A glutamate on one of the target's helices was the most distinctive residue of this site, surrounded in the starting model by hydroxyl groups, a lysine and a valine from the binder. The target was a LexA repressor DNA-binding domain-containing protein from Enterococcus, possibly a single domain of it, and the binder was a 125-residue nanobody. All structures and outcomes here were computed, and none was measured.

Target sequence: MKTANRILLCIFNYRQEHDYSPAVREICGIVGLSSSSTVHKYMNRLREQKLINYVDGKSRTTTITAKGHKLVHELLNQHKKLSL

Starting nanobody: QVQLQESGGGLVQAGGSLRLSCAASGRDFDILSMGWFRQAPGKEREFVAAIGGFTGSTKYVDSVKGRFTISRDNSKNTVYLEMNSLKPEDTAVYYCGASLYVFRTDTPVSSVDYWGQGTQVTVSS

A model of the two together, with the target as the first chain:
């Protein structure tokens, strides 16, 4: 699975469990990336694609858009189909 | 396709311990939420414990808290259930389950994406 999509799924699952958004450093640890700058790069790409929103410079502000939730469900369904 | 194979069941006396294993085959094990469910004779299958894929956070049904420990080893594609201080009421077939969604203590059986075949645990008094 592509790293940007793993980050999107990480944010989705984290918000399901905690009722708040992950910090970038937590995303790093969860998805196995060595630096926060790499996570910021992928998150900016996800925001440019209108899949997430967040406030620059503020922790735990990431939300998933309606388009982002649609992609989450498509990714999960594709995983189930490919596992067949 | 994810395939799950349980092992480690058996007969044990009350107060004893068992360790269940669930070996998973297939892709993307590290993103799967893994769980243990159990079904006693004449009863519905019920949630026992779960461990999250990404975060590895754990959840337990109240009746097993402090006695059971779920863990996972992503290098071996395996989830474990360590069962201590076993009671006769723990007697059941134990099933490994997996989902792409987060498990909760009220997770319905219908929301589980993949099942193992089950392993029998019998606790004698």
């Amino acid at each position: 699975m592509k790293t940007a999509n793993r980050i999107l799924l990480c944010i989705f699952n984290y918000r399901q469990e905690h009722d708040y958004s992950p910090a970038v450093r937590e995303i790093c640890g969860i998805v196995g990336l060595s630096s926060s700058s790499t996570v910021h790069k992928y998150m900016n790409r996800l925001r440019e694609q209108k899949l997430i929103n967040y406030v620059d410079g503020k922790s735990r502000t990431t939300t998933i858009t309606a388009k982002g939730h649609k992609l989450v469900h498509e990714l999960l369904n594709q995983h189930k189909k490919l596992s067949l | 396709q994810v395939q799950l194979q349980e092992s480690g069941g058996g007969l044990v006396q009350a107060g004893g311990s068992l360790r269940l294993s669930c070996a998973a085959s297939g892709r993307d094990f590290d993103i799967l939420s893994m769980g243990w469910f159990r079904q006693a004779p004449g009863k519905e299958r019920e949630f026992v414990a779960a461990i999250g894929g990404f975060t590895g956070s754990t959840k337990y049904v109240d009746s097993v808290k402090g006695r059971f420990t779920i863990s996972r080893d992503n290098s071996k594609n395996t989830v474990y259930l360590e069962m201590n201080s076993l009671k006769p009421e723990d007697t059941a077939v134990y099933y490994c389950g997996a989902s792409l969604y987060v498990f909760r203590t009220d997770t319905p059986v219908s929301s589980v994406d993949y099942w193992g075949q089950g392993t029998q645990v019998t606790v004698s008094s």

Numbering runs sequentially along each chain and follows no antibody scheme. At the start, the nanobody's CDR2 lay along the target helix bearing N13 and that glutamate, E17. CDR3 reached from there to target H73 through S83, while CDR1 met both ends of the target chain. Each step was made on the best design so far.

The first step was F54M in CDR2, where the phenylalanine had rested against target L9, C10, N13 and I30. Predicted binding was essentially unchanged, and the starting design was kept. Methionine held on to L9, C10 and I30 and traded N13 for R6, while the salt bridge from binder K59 to target E17 disappeared. A flexible hydrophobic chain could apparently stand in for the ring.

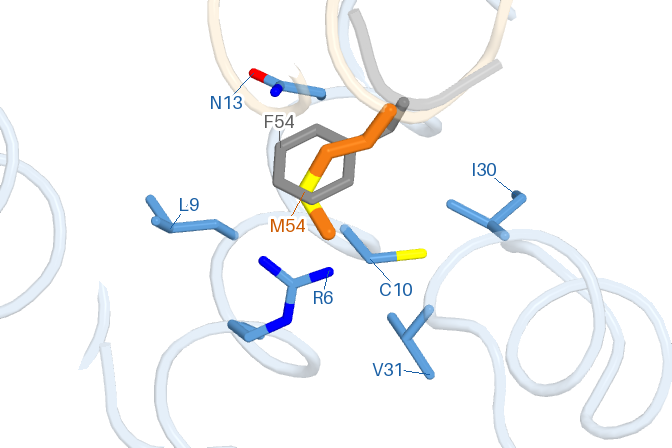
F54M beside target R6, L9, C10, N13, I30 and V31, with the old side chain gray, the new one orange and target residues blue. In every panel, a dashed line is a polar contact in that particular model; the text counts only contacts that most of the models share.

Next, F54S/Y114Q replaced the same phenylalanine along with a CDR3 tyrosine that had touched and hydrogen-bonded to target S83. For binding, the pair was predicted to be detrimental. The complex could not be modelled reliably. Serine may have been too small and polar for the patch around target L9, but the tyrosine's loss could also have mattered.

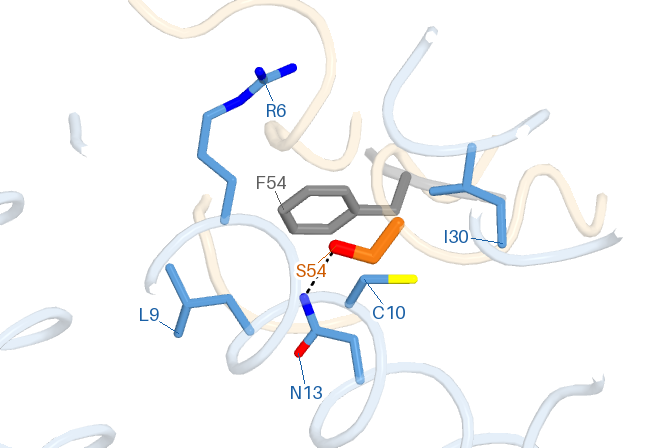
F54S with target R6, L9, C10, N13 and I30.

D28S changed a CDR1 aspartate that had leaned on target H79 and hydrogen-bonded to it. The variant was expected to associate less readily than the best design so far. Its placement was uncertain, so it is only an inference that the shorter, uncharged serine was a poorer partner for the histidine.

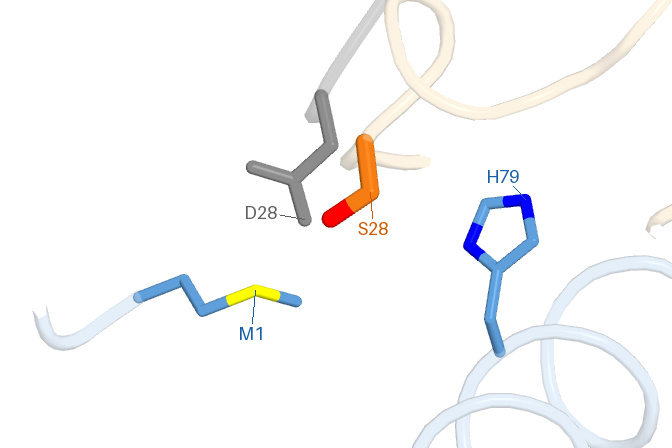
D28S near target M1 and H79.

R27G/T55Y removed a CDR1 arginine lying against target L82 and a CDR2 threonine hydrogen-bonded to target E17. With these substitutions, modelled binding appeared diminished. No dependable pose emerged. Glycine could have loosened CDR1, or tyrosine could have crowded the helix, and the step did not separate the two.

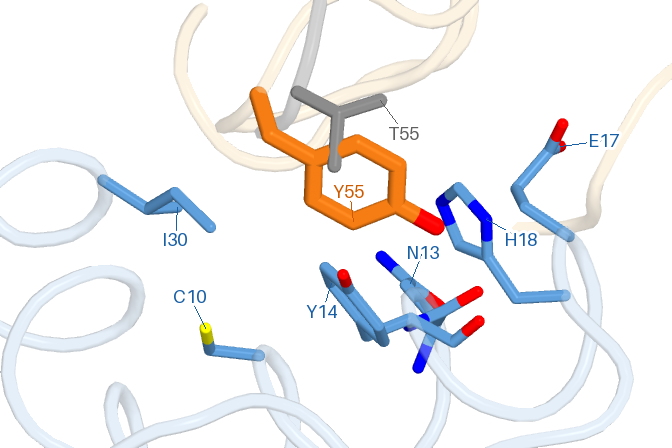
T55Y among target N13, Y14, E17, H18 and I30.

R27V/L100S changed that arginine again, together with a CDR3 leucine seated on target L76 and H79. The prediction classed this mutant as affinity-reducing. Its contacts were unresolved. Serine would offer little of leucine's nonpolar surface, a plausible cost, although R27V may have shared the blame.

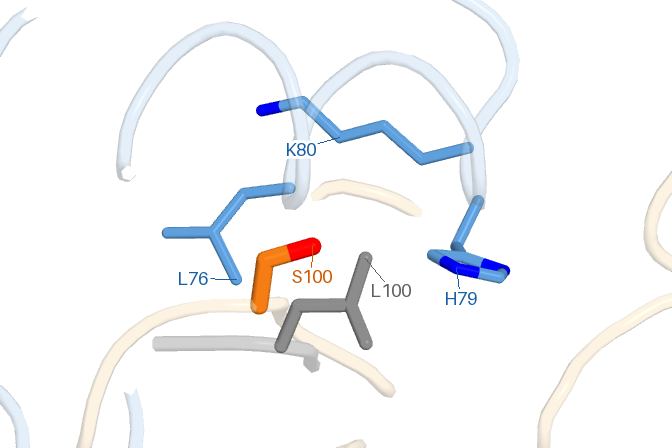
L100S facing target L76, H79 and K80.

S57T added a methyl group to a CDR2 serine that had hydrogen-bonded to target E17. Computed binding stayed about level, and the substitution was not kept. Threonine rested against E17 without the hydrogen bond, which suggested that packing could compensate for it.

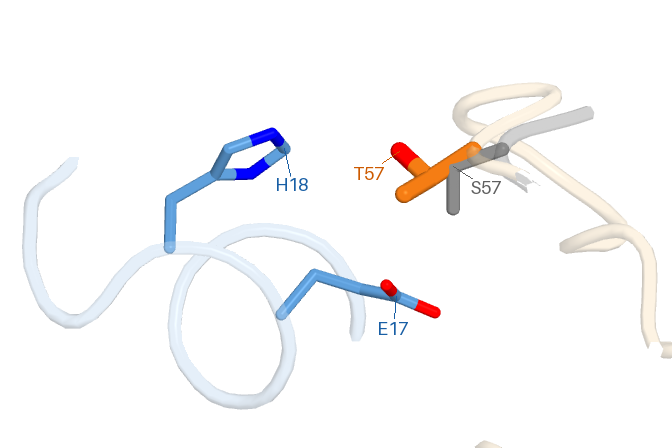
S57T next to target E17 and H18.

T55V/D113N took away the hydroxyl that bonded to target E17 and the CDR3 charge that paired with target K80. For binding, the combination was predicted to be neutral, and it was set aside. The pose was too doubtful to read. Either both polar contacts were dispensable or the substitutions had opposing effects.

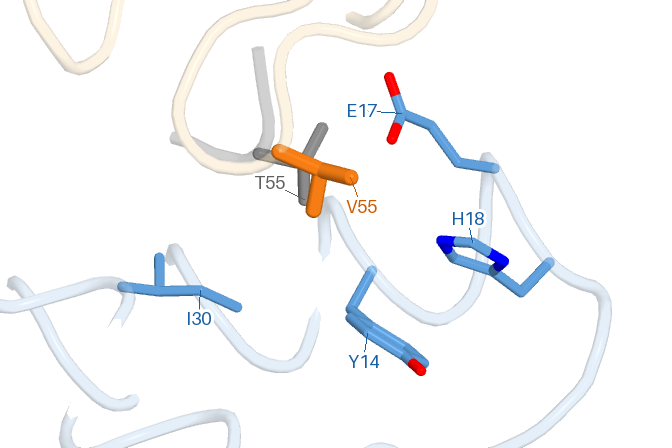
T55V with target Y14, E17, H18 and I30.

K59N replaced the CDR2 lysine that formed a salt bridge with target E17. This variant was expected to associate about as readily as the starting design, which stayed in place. No trustworthy structure accompanied the result. The bridge may have contributed little, as is common for ion pairs exposed to water.

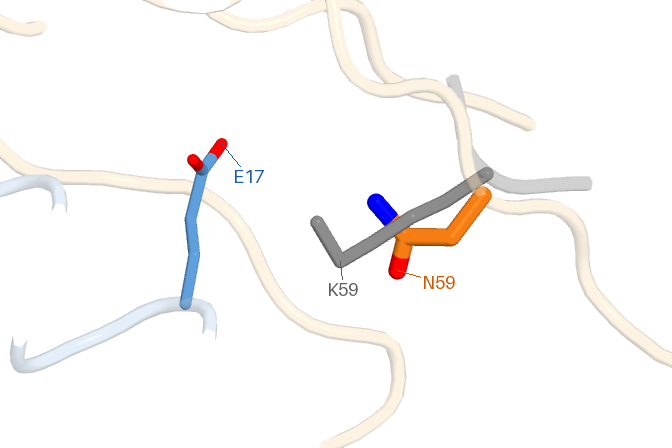
K59N opposite target E17.

D106T altered a CDR3 aspartate with no consistent target contact. In its presence, predicted binding appeared unaffected, and it was not carried forward. Threonine likewise made no lasting contact, probably because the position lay outside the interface.

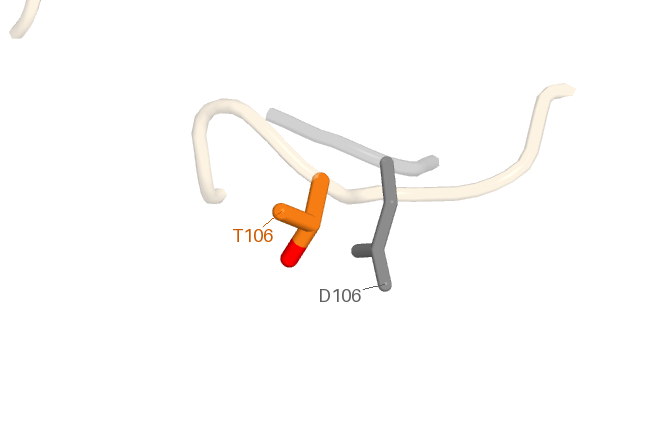
D106T, with no target residue near enough to draw.

F54M/P108S revisited the phenylalanine on target L9, C10, N13 and I30 and also changed a CDR3 proline that had no regular contact with the target. The mutant was classed as affinity-enhancing in the prediction and became the best design so far. M54 lay against target R6, L9 and C10, and S108 found no stable partner. Binder G53 gained a backbone hydrogen bond to target N13, binder T55 settled against N13 and E17, and the K59 salt bridge was lost. Since F54M alone had been neutral, P108S seemed to matter, alone or in combination, though its contacts did not explain how.

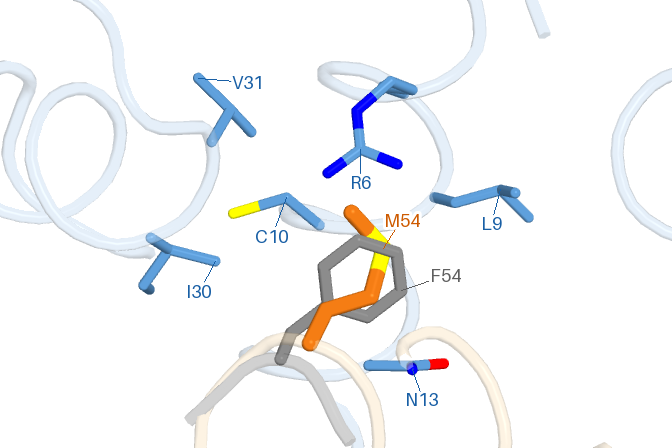
F54M amid target R6, L9, C10, N13, I30 and V31.

T55K followed on this new background, where the threonine touched target N13, Y14, E17 and I30 and still hydrogen-bonded to E17. Predicted binding weakened sharply relative to the best design so far. The nanobody could not be placed with confidence. Although lysine would complement the glutamate's charge, its length probably did not suit such close surroundings.

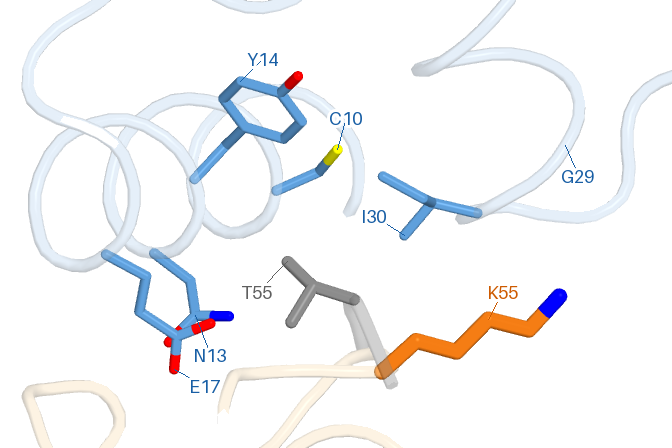
T55K with target C10, N13, Y14, E17 and I30.

R27Y replaced the CDR1 arginine, whose backbone now hydrogen-bonded to target H79. For binding, it was predicted to be strongly detrimental, and it left no reliable pose. A backbone bond does not in itself require arginine, so the contacts did not explain the loss. The ring may have changed the loop's shape.

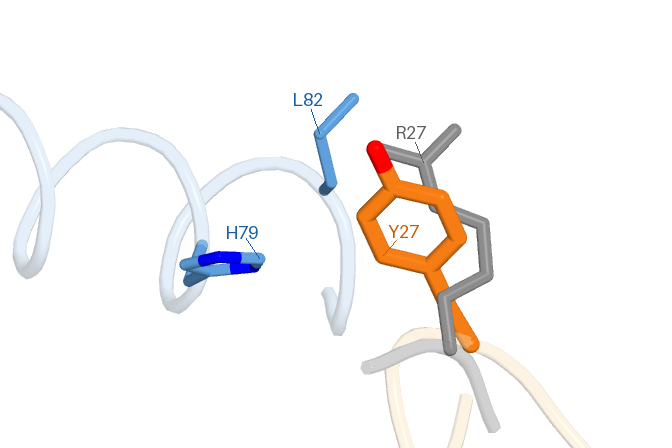
R27Y beside target H79 and L82.

T55V was then tried singly, exchanging the hydroxyl bonded to target E17 for a methyl group amid N13, Y14 and I30. The variant was expected to associate more readily and was carried forward with F54M/P108S. Valine contacted target N13, Y14 and E17. Binder S57 gained packing and a backbone hydrogen bond with E17, and binder Y114 gained contact with target S83. Valine probably preserved threonine's compact shape while better suiting partly nonpolar surroundings. The earlier neutral result could have reflected either D113N or the different background.

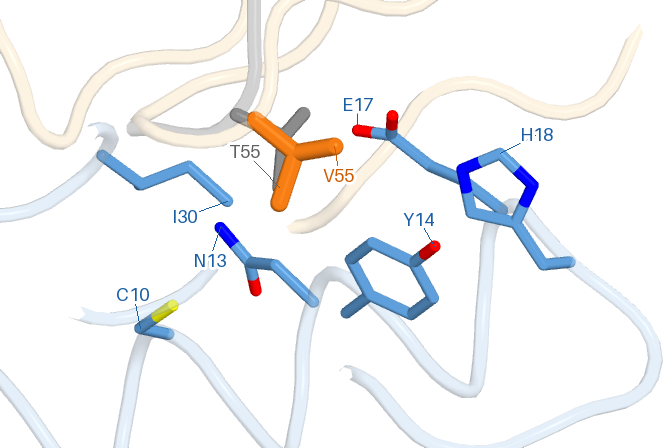
T55V among target C10, N13, Y14, E17, H18 and I30.

D28P changed the CDR1 aspartate that rested on target H79. With proline there, modelled binding appeared greatly diminished. The new contacts could not be established. Proline restricts the backbone and lacks an amide hydrogen, but serine had also fared poorly, so the aspartate itself may have supported the loop or its approach to H79.

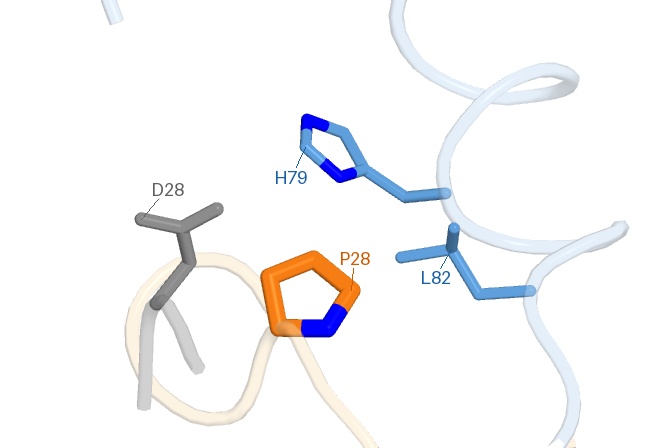
D28P near target H79 and L82.

G53N/L100P replaced the CDR2 glycine whose backbone bonded to target N13 and the CDR3 leucine lying across target L76, H79 and K80. The prediction classed the mutant as severely affinity-reducing, with no credible pose. Asparagine may have lacked room, and proline may have distorted CDR3 while giving up leucine's packing. Either could have sufficed.

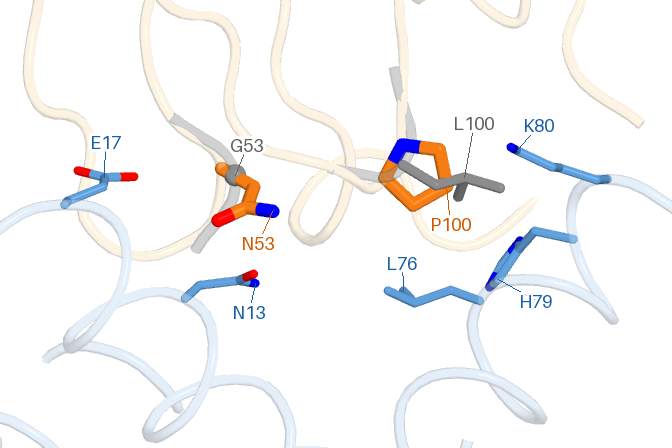
G53N/L100P with target N13, E17, L76, H79 and K80.

V55H put an imidazole ring where the binder's valine had met target N13, Y14 and E17. Computed binding fell far below that of the best design so far. The geometry was uncertain, but alongside the lysine and tyrosine variants the result pointed to a size limit at this position.

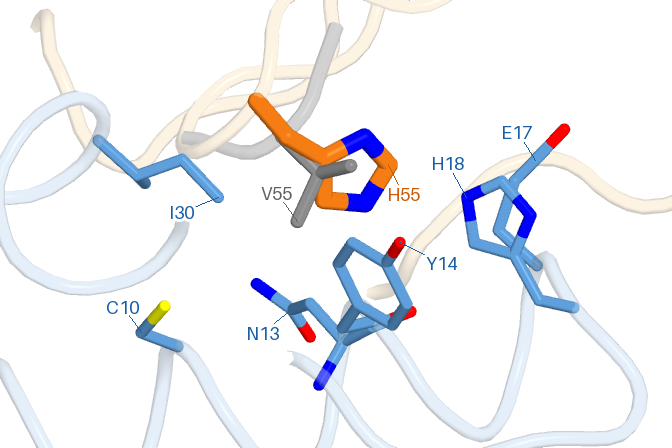
V55H facing target N13, Y14, E17, H18 and I30.

G52R/Y114M changed a CDR2 glycine that only grazed target E17 and the CDR3 tyrosine on target S83. For binding, the pair was predicted to be highly detrimental. No settled arrangement was found. Arginine might have been too bulky for a glycine position, whatever its attraction to E17, but its effect could not be separated from that of Y114M.

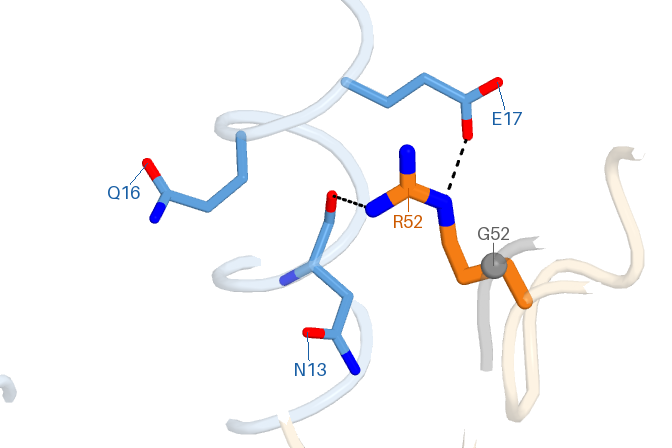
G52R beside target N13, Q16 and E17.

S57V replaced the CDR2 serine that by now lay against target E17 and hydrogen-bonded to it through both side chain and backbone. The variant was expected to associate more readily and became the best design so far. Valine touched both E17 and H18. Binder K59 recovered its salt bridge to E17, while binder V55 lost contact with that residue. The wider nonpolar contact probably helped, since the similarly shaped but more polar threonine had been neutral, albeit on the starting background.

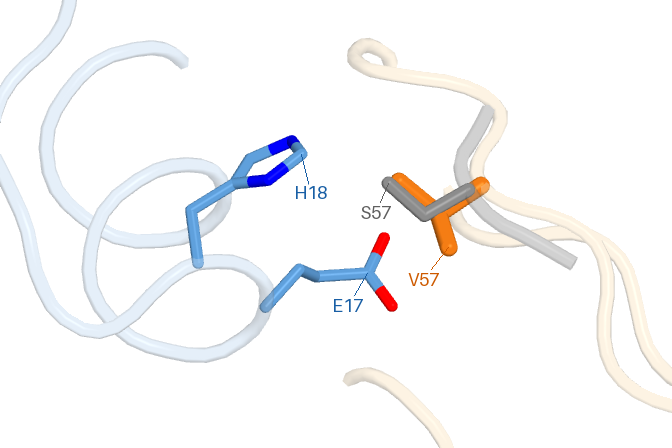
S57V with target E17 and H18.

Y101M/V102Y changed neighbors in CDR3. The tyrosine had contacted target F12, H73 and L76 and hydrogen-bonded to H73, and the valine had lain on target N13, Q16 and E17. The mutant was classed as strongly affinity-reducing in the prediction. M101 kept the same partners without the hydrogen bond, and Y102 kept Q16 and E17 but lost N13. In CDR2, V55 and V57 gained contacts with E17, but V55 left target I30 and the K59 bridge broke. The missing bond and the added bulk were both plausible causes.

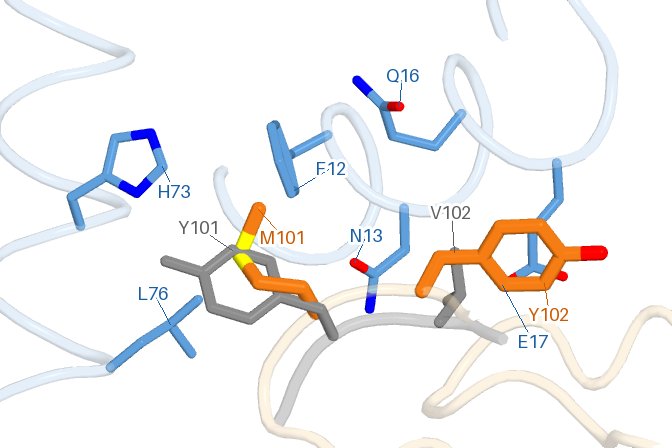
Y101M/V102Y against target F12, N13, Q16, E17, H73 and L76.

The best design overall was F54M/T55V/S57V/P108S. Its predicted binding was far better than that of the starting nanobody, and its interface was modelled with confidence.

Final nanobody: QVQLQESGGGLVQAGGSLRLSCAASGRDFDILSMGWFRQAPGKEREFVAAIGGMVGVTKYVDSVKGRFTISRDNSKNTVYLEMNSLKPEDTAVYYCGASLYVFRTDTSVSSVDYWGQGTQVTVSS

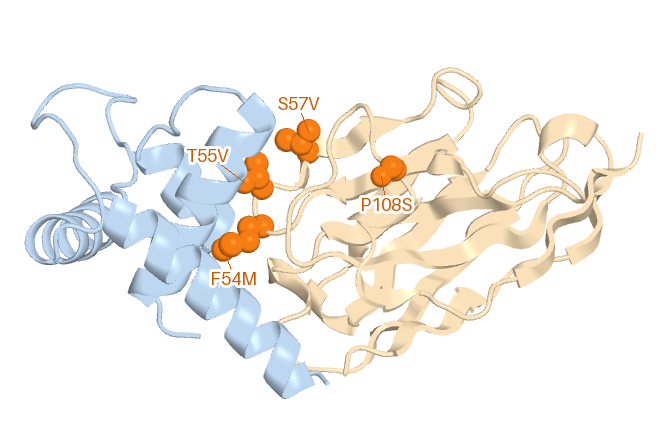
The final complex, with the target pale blue, the binder pale orange and the side chains of F54M/T55V/S57V/P108S as orange spheres.

The predictions favored a CDR2 with modestly sized hydrophobic side chains: methionine or phenylalanine at binder position 54 over target L9 and C10, valine at 55 against N13, Y14 and I30, and valine at 57 against E17 and H18. Despite its charge, target E17 did not need hydroxyl partners at 55 or 57, and the salt bridge from binder K59 seemed optional in the starting design. Serine at 108 was favored alongside M54, for no evident structural reason.

Elsewhere, the predictions favored keeping binder R27 and D28 beside target H79. On the weaker evidence of paired substitutions, they also favored binder L100 on target L76 and H79, Y101 with its ring on F12 and its hydrogen bond to H73, a compact V102, and glycines at 52 and 53. The salt bridges from binder D30 to target R6 and binder D113 to target K80 remained, but neither was tested alone. The changes to avoid were long or bulky side chains at binder position 55, tyrosine at 27, serine or proline at 28 and, less certainly, serine in place of the hydrophobic residues at 54 and 100 or proline at 100.